# Side-chain replacements in a nanobody against a DUF2949 protein

The target was a bacterial DUF2949 domain-containing protein, of which the sequence here may represent a single domain.

Target sequence: MVVCSHPQPMPSEALQQFLQRRLGLSTNALNLGMRQAELEQAPLPIVLWSFGLLSLEQLQQVLDWQNTQE

Starting nanobody: QWQLVESGGGLVQAGGSLRLSCTASGFTVGDNLMGWYRQTAGNEREWVAFIISTGTTEYADSVKGRFTISRDNAKNTVYLQMNSLKPEDTAVYYCATHRRGPSGARVYWGQGTPVTVSS

Predicted complex (target, then binder):
């Protein structure tokens, strides 16, 4: 028996809603980002930033929001 | 040339600690998004932690409270302090930076440093 690490979980619905409703990310941009995040096994906000779909300021807003959820 | 060199991996007992280092050349760690990823045998690489240029950090749920990413801009080095290690933390750990450039997004990776946590 081998207990393997699983891929990163899908981005939460709350994160997806924040990106679309607060930051105005289009459905197409969100879907592209989610596909790329799964392929790279990287956090969705970082992938979106890397492809130019979020500015640094918007990335900061997402991270600040995520950290207040704790 | 942008390069990343990891060090500090090794064999450690469960419950122990290790500190990984990643020294960069060709760019300044403080101006860039820096991250740690890990990969177990037979699985895809997964992110562990990142720190953006403003200093804000984020962690994967599996390591929150046990791992801390930090940087020392004077040494151009990023660290991953790993405490309360578990056998499931066994992996090759990679330092990475995400770069936006004229040709689009790129990720630069180090060669990896293996960590084995024995029970």
């Amino acid at each position: 028996m081998v207990v393997c690490s699983h891929p990163q979980p899908m981005p939460s619905e709350a994160l997806q809603q924040f990106l679309q409703r607060r930051l105005g990310l289009s459905t197409n941009a969100l879907n592209l980002g989610m596909r790329q995040a799964e392929l790279e096994q990287a956090p969705l906000p970082i992938v979106l930033w890397s492809f130019g779909l979020l500015s640094l300021e918007q990335l900061q807003q997402v991270l600040d929001w995520q950290n207040t959820q704790e | 040339q942008w390069q990343l060199v990891e060090s500090g991996g090794g064999l450690v007992q469960a419950g122990g600690s290790l500190r990984l280092s990643c020294t960069a050349s060709g760019f300044t760690v403080g101006d860039n998004l820096m991250g740690w990823y890990r990969q177990t045998a037979g699985n895809e690489r997964e992110w562990v932690a990142f720190i953006i240029s403003t200093g804000t950090t984020e962690y994967a749920d599996s390591v929150k409270g046990r791992f801390t990413i930090s940087r020392d801009n004077a040494k151009n080095t990023v660290y991953l302090q790993m405490n309360s290690l578990k056998p499931e933390d066994t992996a090759v750990y990679y330092c990475a930076t995400h770069r936006r450039g004229p040709s689009g997004a790129r990720v630069y990776w180090g060669q990896g440093t293996p960590v084995t946590v024995s029970s």

The site on the target was largely helical. It combined the hydrophobic residues Ile46, Trp49, Leu59 and Leu63 with the polar Ser50, Gln60 and Asn67, and included loop residues such as Gln8, Pro43 and Leu54.

Every structure and binding outcome described here was computed, and none was measured. In each round, a script made one replacement in the baseline, meaning the best nanobody so far. Residues are numbered sequentially along each chain, without an antibody numbering scheme.

## Round 1: Arg99His

The predicted effect of Arg99His was stronger binding. Neither residue at this CDR3 position kept a steady contact with the target, so the contacts did not explain the gain. His99 was carried forward.

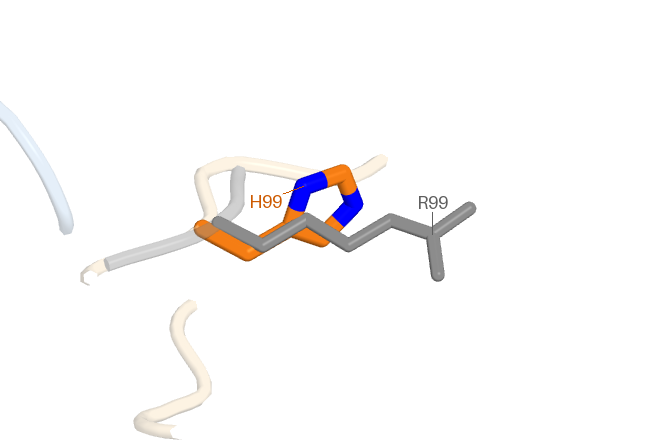
Arg99His, with the old side chain gray and the new one orange; target residues, blue in close-ups, are too distant to appear here. Only one of the repeated predictions is pictured each time, with dashes for its possible hydrogen bonds; only those that persist from model to model count as bonds in the text.

## Round 2: Thr56Ser

Benchmarked against the baseline, Thr56Ser ranked far lower for predicted binding. In CDR2, Thr56 had hydrogen-bonded to target Gln60 and rested against target Leu63. Serine, which lacks threonine's methyl group, kept only the hydrogen bond. Binder Glu58 also lost contact with target Leu63 and Asn67, suggesting that the methyl helped seat this region.

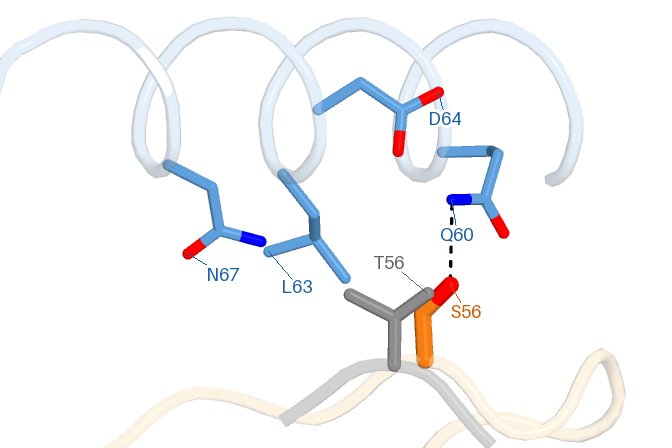
Thr56Ser beside target Gln60, Leu63, Asp64 and Asn67.

## Round 3: Arg100Thr

For predicted binding, Arg100Thr was very harmful. In CDR3, Arg100 had lain against target Trp49 and Ser50 while hydrogen-bonding to the backbone of target Trp49 and Leu54. Threonine lacks that reach, but the variant could not be placed reliably, leaving the cause uncertain.

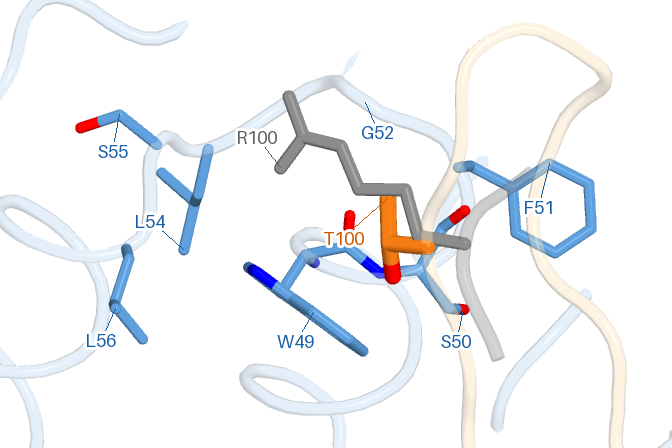
Arg100Thr overlaid on the baseline pose, near target Trp49, Ser50 and Leu54.

## Round 4: Arg100Phe

With Arg100Phe, the complex was expected to form far less readily. No dependable pose emerged. A rigid ring that donates no hydrogen bonds may have been a poor substitute for flexible arginine beside the target's backbone.

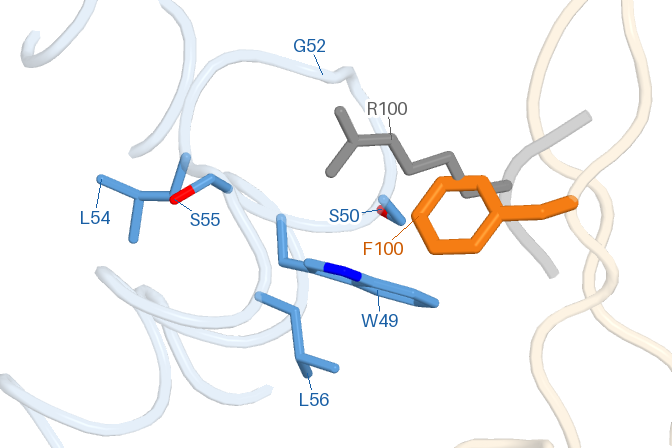
Arg100Phe overlaid on the baseline pose, near target Trp49, Ser50 and Leu54.

## Round 5: Thr56Leu

Relative to the baseline, Thr56Leu seemed to strongly disfavor formation of the modelled complex. Leucine retained contact with target Leu63 but had no hydroxyl for target Gln60. The binder's framework also lost contacts with target Gln8 and Ala42. Together with the serine result, this suggested that position 56 needed both hydrogen bonding and nonpolar contact.

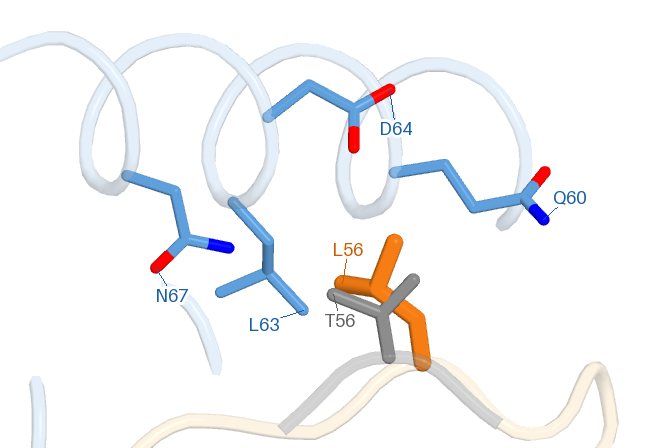
Thr56Leu beside target Gln60, Leu63, Asp64 and Asn67.

## Round 6: Thr56His

Thr56His pushed predicted binding sharply downward. The variant's position on the target was too uncertain to assign contacts. Histidine can hydrogen-bond, but its ring may have fitted poorly where compact threonine met target Gln60 and Leu63.

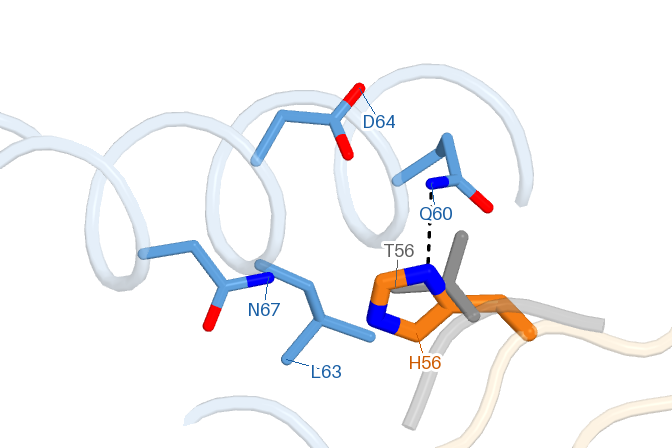
Thr56His with target Gln60, Leu63, Asp64 and Asn67.

## Round 7: Arg100Ser

The expected effect of Arg100Ser was much weaker binding. No trustworthy pose was found. Serine may have been too short to replace arginine's interactions with target Trp49, Ser50 and Leu54 in this baseline.

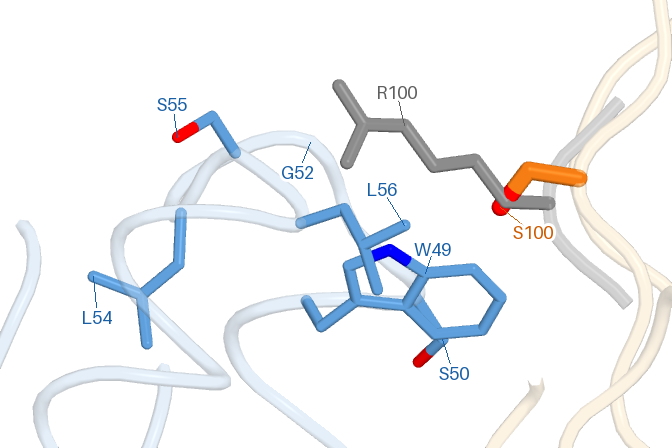
Arg100Ser overlaid on the baseline pose, near target Trp49, Ser50 and Leu54.

## Round 8: Ile52Asn

Compared with the baseline, Ile52Asn ranked far lower for computed binding. Ile52 in CDR2 had leaned on target Leu63, whereas the variant had no reliable placement. A polar amide was probably ill suited to this hydrophobic surface.

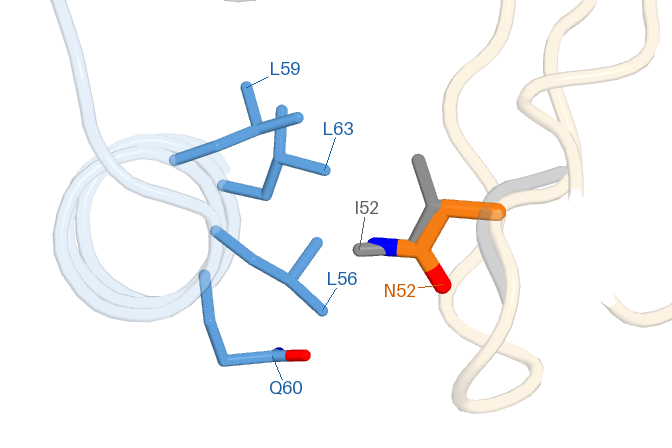
Ile52Asn overlaid on the baseline pose, near target Leu56, Leu59, Gln60 and Leu63.

## Round 9: Thr57Gln

For predicted binding, Thr57Gln was essentially inconsequential. Both residues at this CDR2 position only grazed target Asn67, so the longer side chain apparently added little. The baseline kept Thr57.

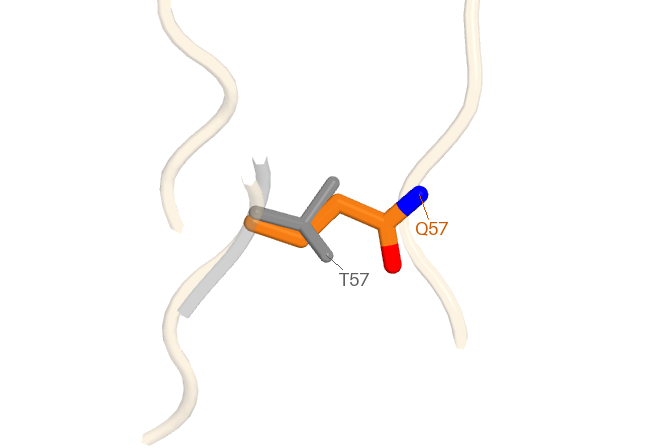
Thr57Gln, with no target residue near enough to be drawn.

## Round 10: Leu33Val

With Leu33Val, the complex was predicted to form more readily. Both side chains at this CDR1 position sat against target Ile46 and Trp49. The smaller, less flexible valine may have fitted more comfortably, although the unchanged partners left this unresolved. Val33 joined His99 in the baseline.

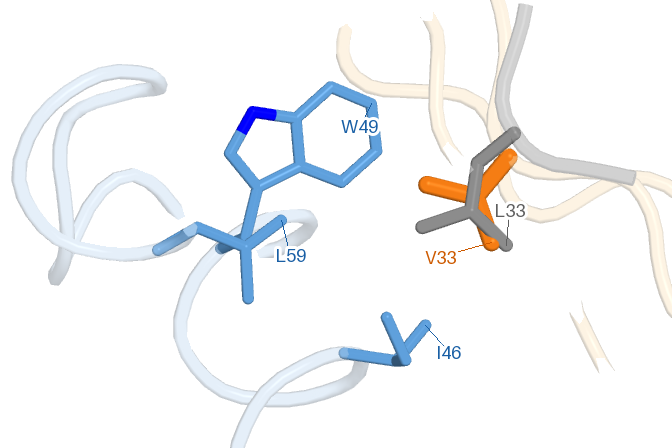
Leu33Val beside target Ile46, Trp49 and Leu59.

## Round 11: Arg100Ser

Relative to the baseline now carrying Val33, Arg100Ser seemed to disfavor formation of the modelled complex. Serine stayed against target Trp49 and Ser50 and hydrogen-bonded to both backbones, but lost arginine's bond to target Leu54. The penalty was milder than in round 7, suggesting that a replacement's cost depended on the rest of the binder.

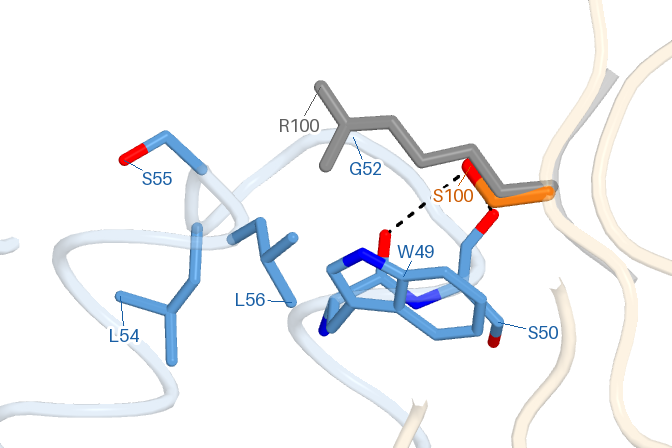
Arg100Ser beside target Trp49, Ser50 and Leu54.

## Round 12: Glu58Leu

Glu58Leu pushed predicted binding upward. Glutamate at this CDR2 position had touched target Leu63, while leucine reached target Pro43 as well. Covering two nonpolar residues with an uncharged side chain plausibly outweighed the loss of contact between binder Phe50 and target Leu63. Leu58 entered the baseline.

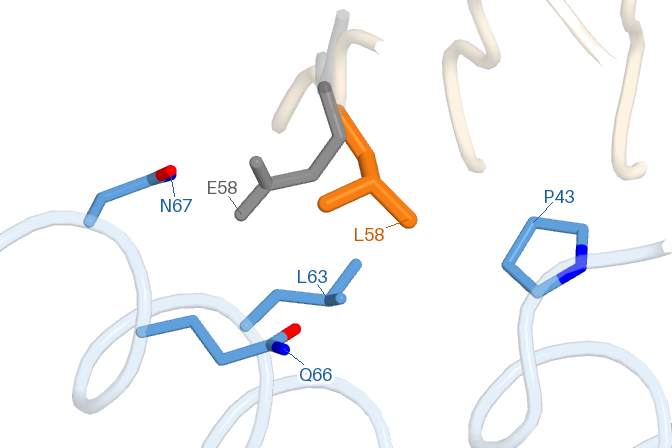
Glu58Leu beside target Pro43, Leu63, Gln66 and Asn67.

## Round 13: Val33Glu

The predicted effect of Val33Glu was weaker binding. Glutamate preserved valine's contact with target Trp49 but lost the one with target Ile46. Removing water from a carboxylate is costly, and these hydrophobic partners probably offered little compensation.

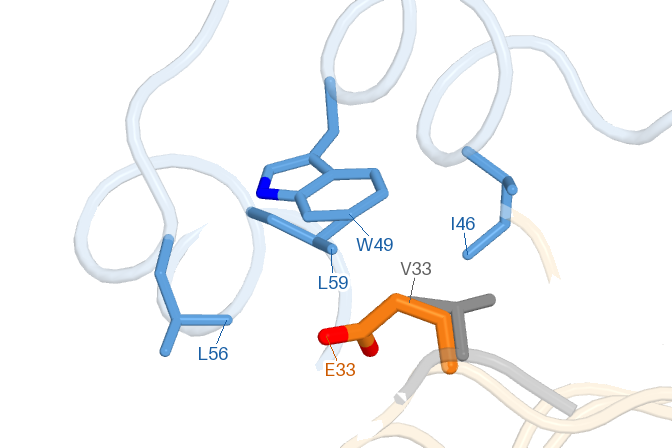
Val33Glu beside target Ile46, Trp49, Leu56 and Leu59.

## Round 14: Ile52Leu

Benchmarked against the baseline, Ile52Leu ranked lower for predicted binding. Both isomers touched target Leu59, Gln60 and Leu63, so the contacts alone gave no explanation. Read alongside the asparagine result, this suggested that branching mattered here as well as hydrophobicity.

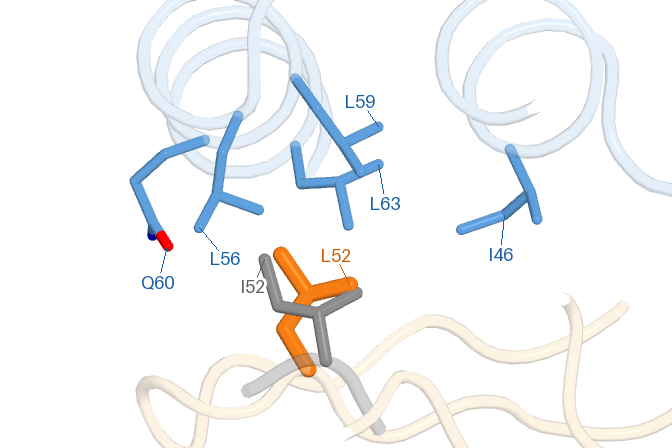
Ile52Leu beside target Leu59, Gln60 and Leu63.

## Round 15: Arg100Ile

For computed binding, Arg100Ile made little difference. Isoleucine remained against target Trp49 and Ser50 but gave up arginine's hydrogen bonds. Binder Gly101 gained a backbone hydrogen bond with target Ser50, while binder Arg106 bonded to the same serine and formed a salt bridge with target Glu40.

These gains may have offset the missing bonds, along with the contacts lost between binder Ala105 and target Ser50 and Phe51, and between binder Glu44 and target Gln41. The baseline retained Arg100.

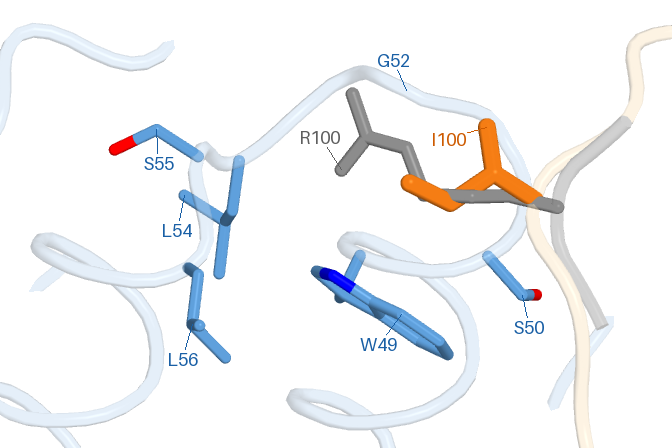
Arg100Ile beside target Trp49, Ser50 and Leu54.

## Round 16: Arg100Trp

With Arg100Trp, the complex was expected to form far less readily. Tryptophan lay against target Ser50 and Phe51, losing the contact with target Trp49 and arginine's hydrogen bonds to the target backbone. A new bond from binder Asn43 to the backbone of target Ser5 apparently could not compensate. As with phenylalanine, a bulky ring seemed unsuitable here.

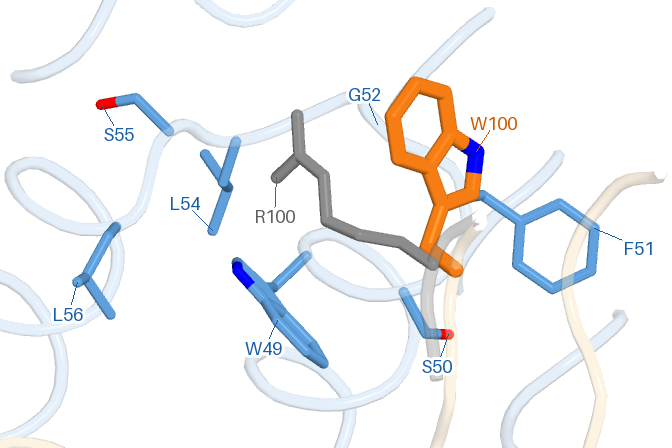
Arg100Trp beside target Trp49, Ser50, Phe51 and Leu54.

## The resulting nanobody

The best design of the series combined Leu33Val, Glu58Leu and Arg99His. It ranked far above the starting nanobody for predicted binding, and its interface was modelled with confidence.

Final sequence: QWQLVESGGGLVQAGGSLRLSCTASGFTVGDNVMGWYRQTAGNEREWVAFIISTGTTLYADSVKGRFTISRDNAKNTVYLQMNSLKPEDTAVYYCATHHRGPSGARVYWGQGTPVTVSS

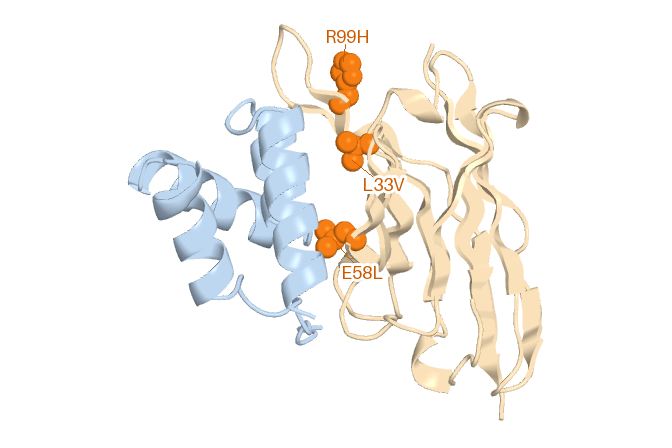
The whole final complex, with the target pale blue, the binder pale orange and the side chains changed by Leu33Val, Glu58Leu and Arg99His as orange spheres.

## What this target wants from a binder

The predictions favored aliphatic side chains of the appropriate shape over the target's hydrophobic surface: binder Val33 against target Ile46 and Trp49, binder Ile52 against target Leu59 and Leu63, and binder Leu58 across target Pro43 and Leu63. Binder Trp47, Phe50 and His98 added contacts around target Pro43 and Ile46, and binder Lys64 paired with target Glu70, although these positions were never varied.

At binder position 56, the models preferred threonine, which offered both a hydroxyl to target Gln60 and nonpolar contact to target Leu63. At position 100, they favored arginine lying along target Trp49 and Ser50 and bonding to the target backbone. Only isoleucine matched it, with rearranged CDR3 contacts. Histidine was preferred to arginine at position 99 for no evident reason.

The predictions argued against glutamate at binder position 33, asparagine or leucine at 52, serine, leucine or histidine at 56, and small polar or aromatic side chains at 100. Even conservative replacements could be costly, so chemical similarity alone was a poor guide to predicted binding.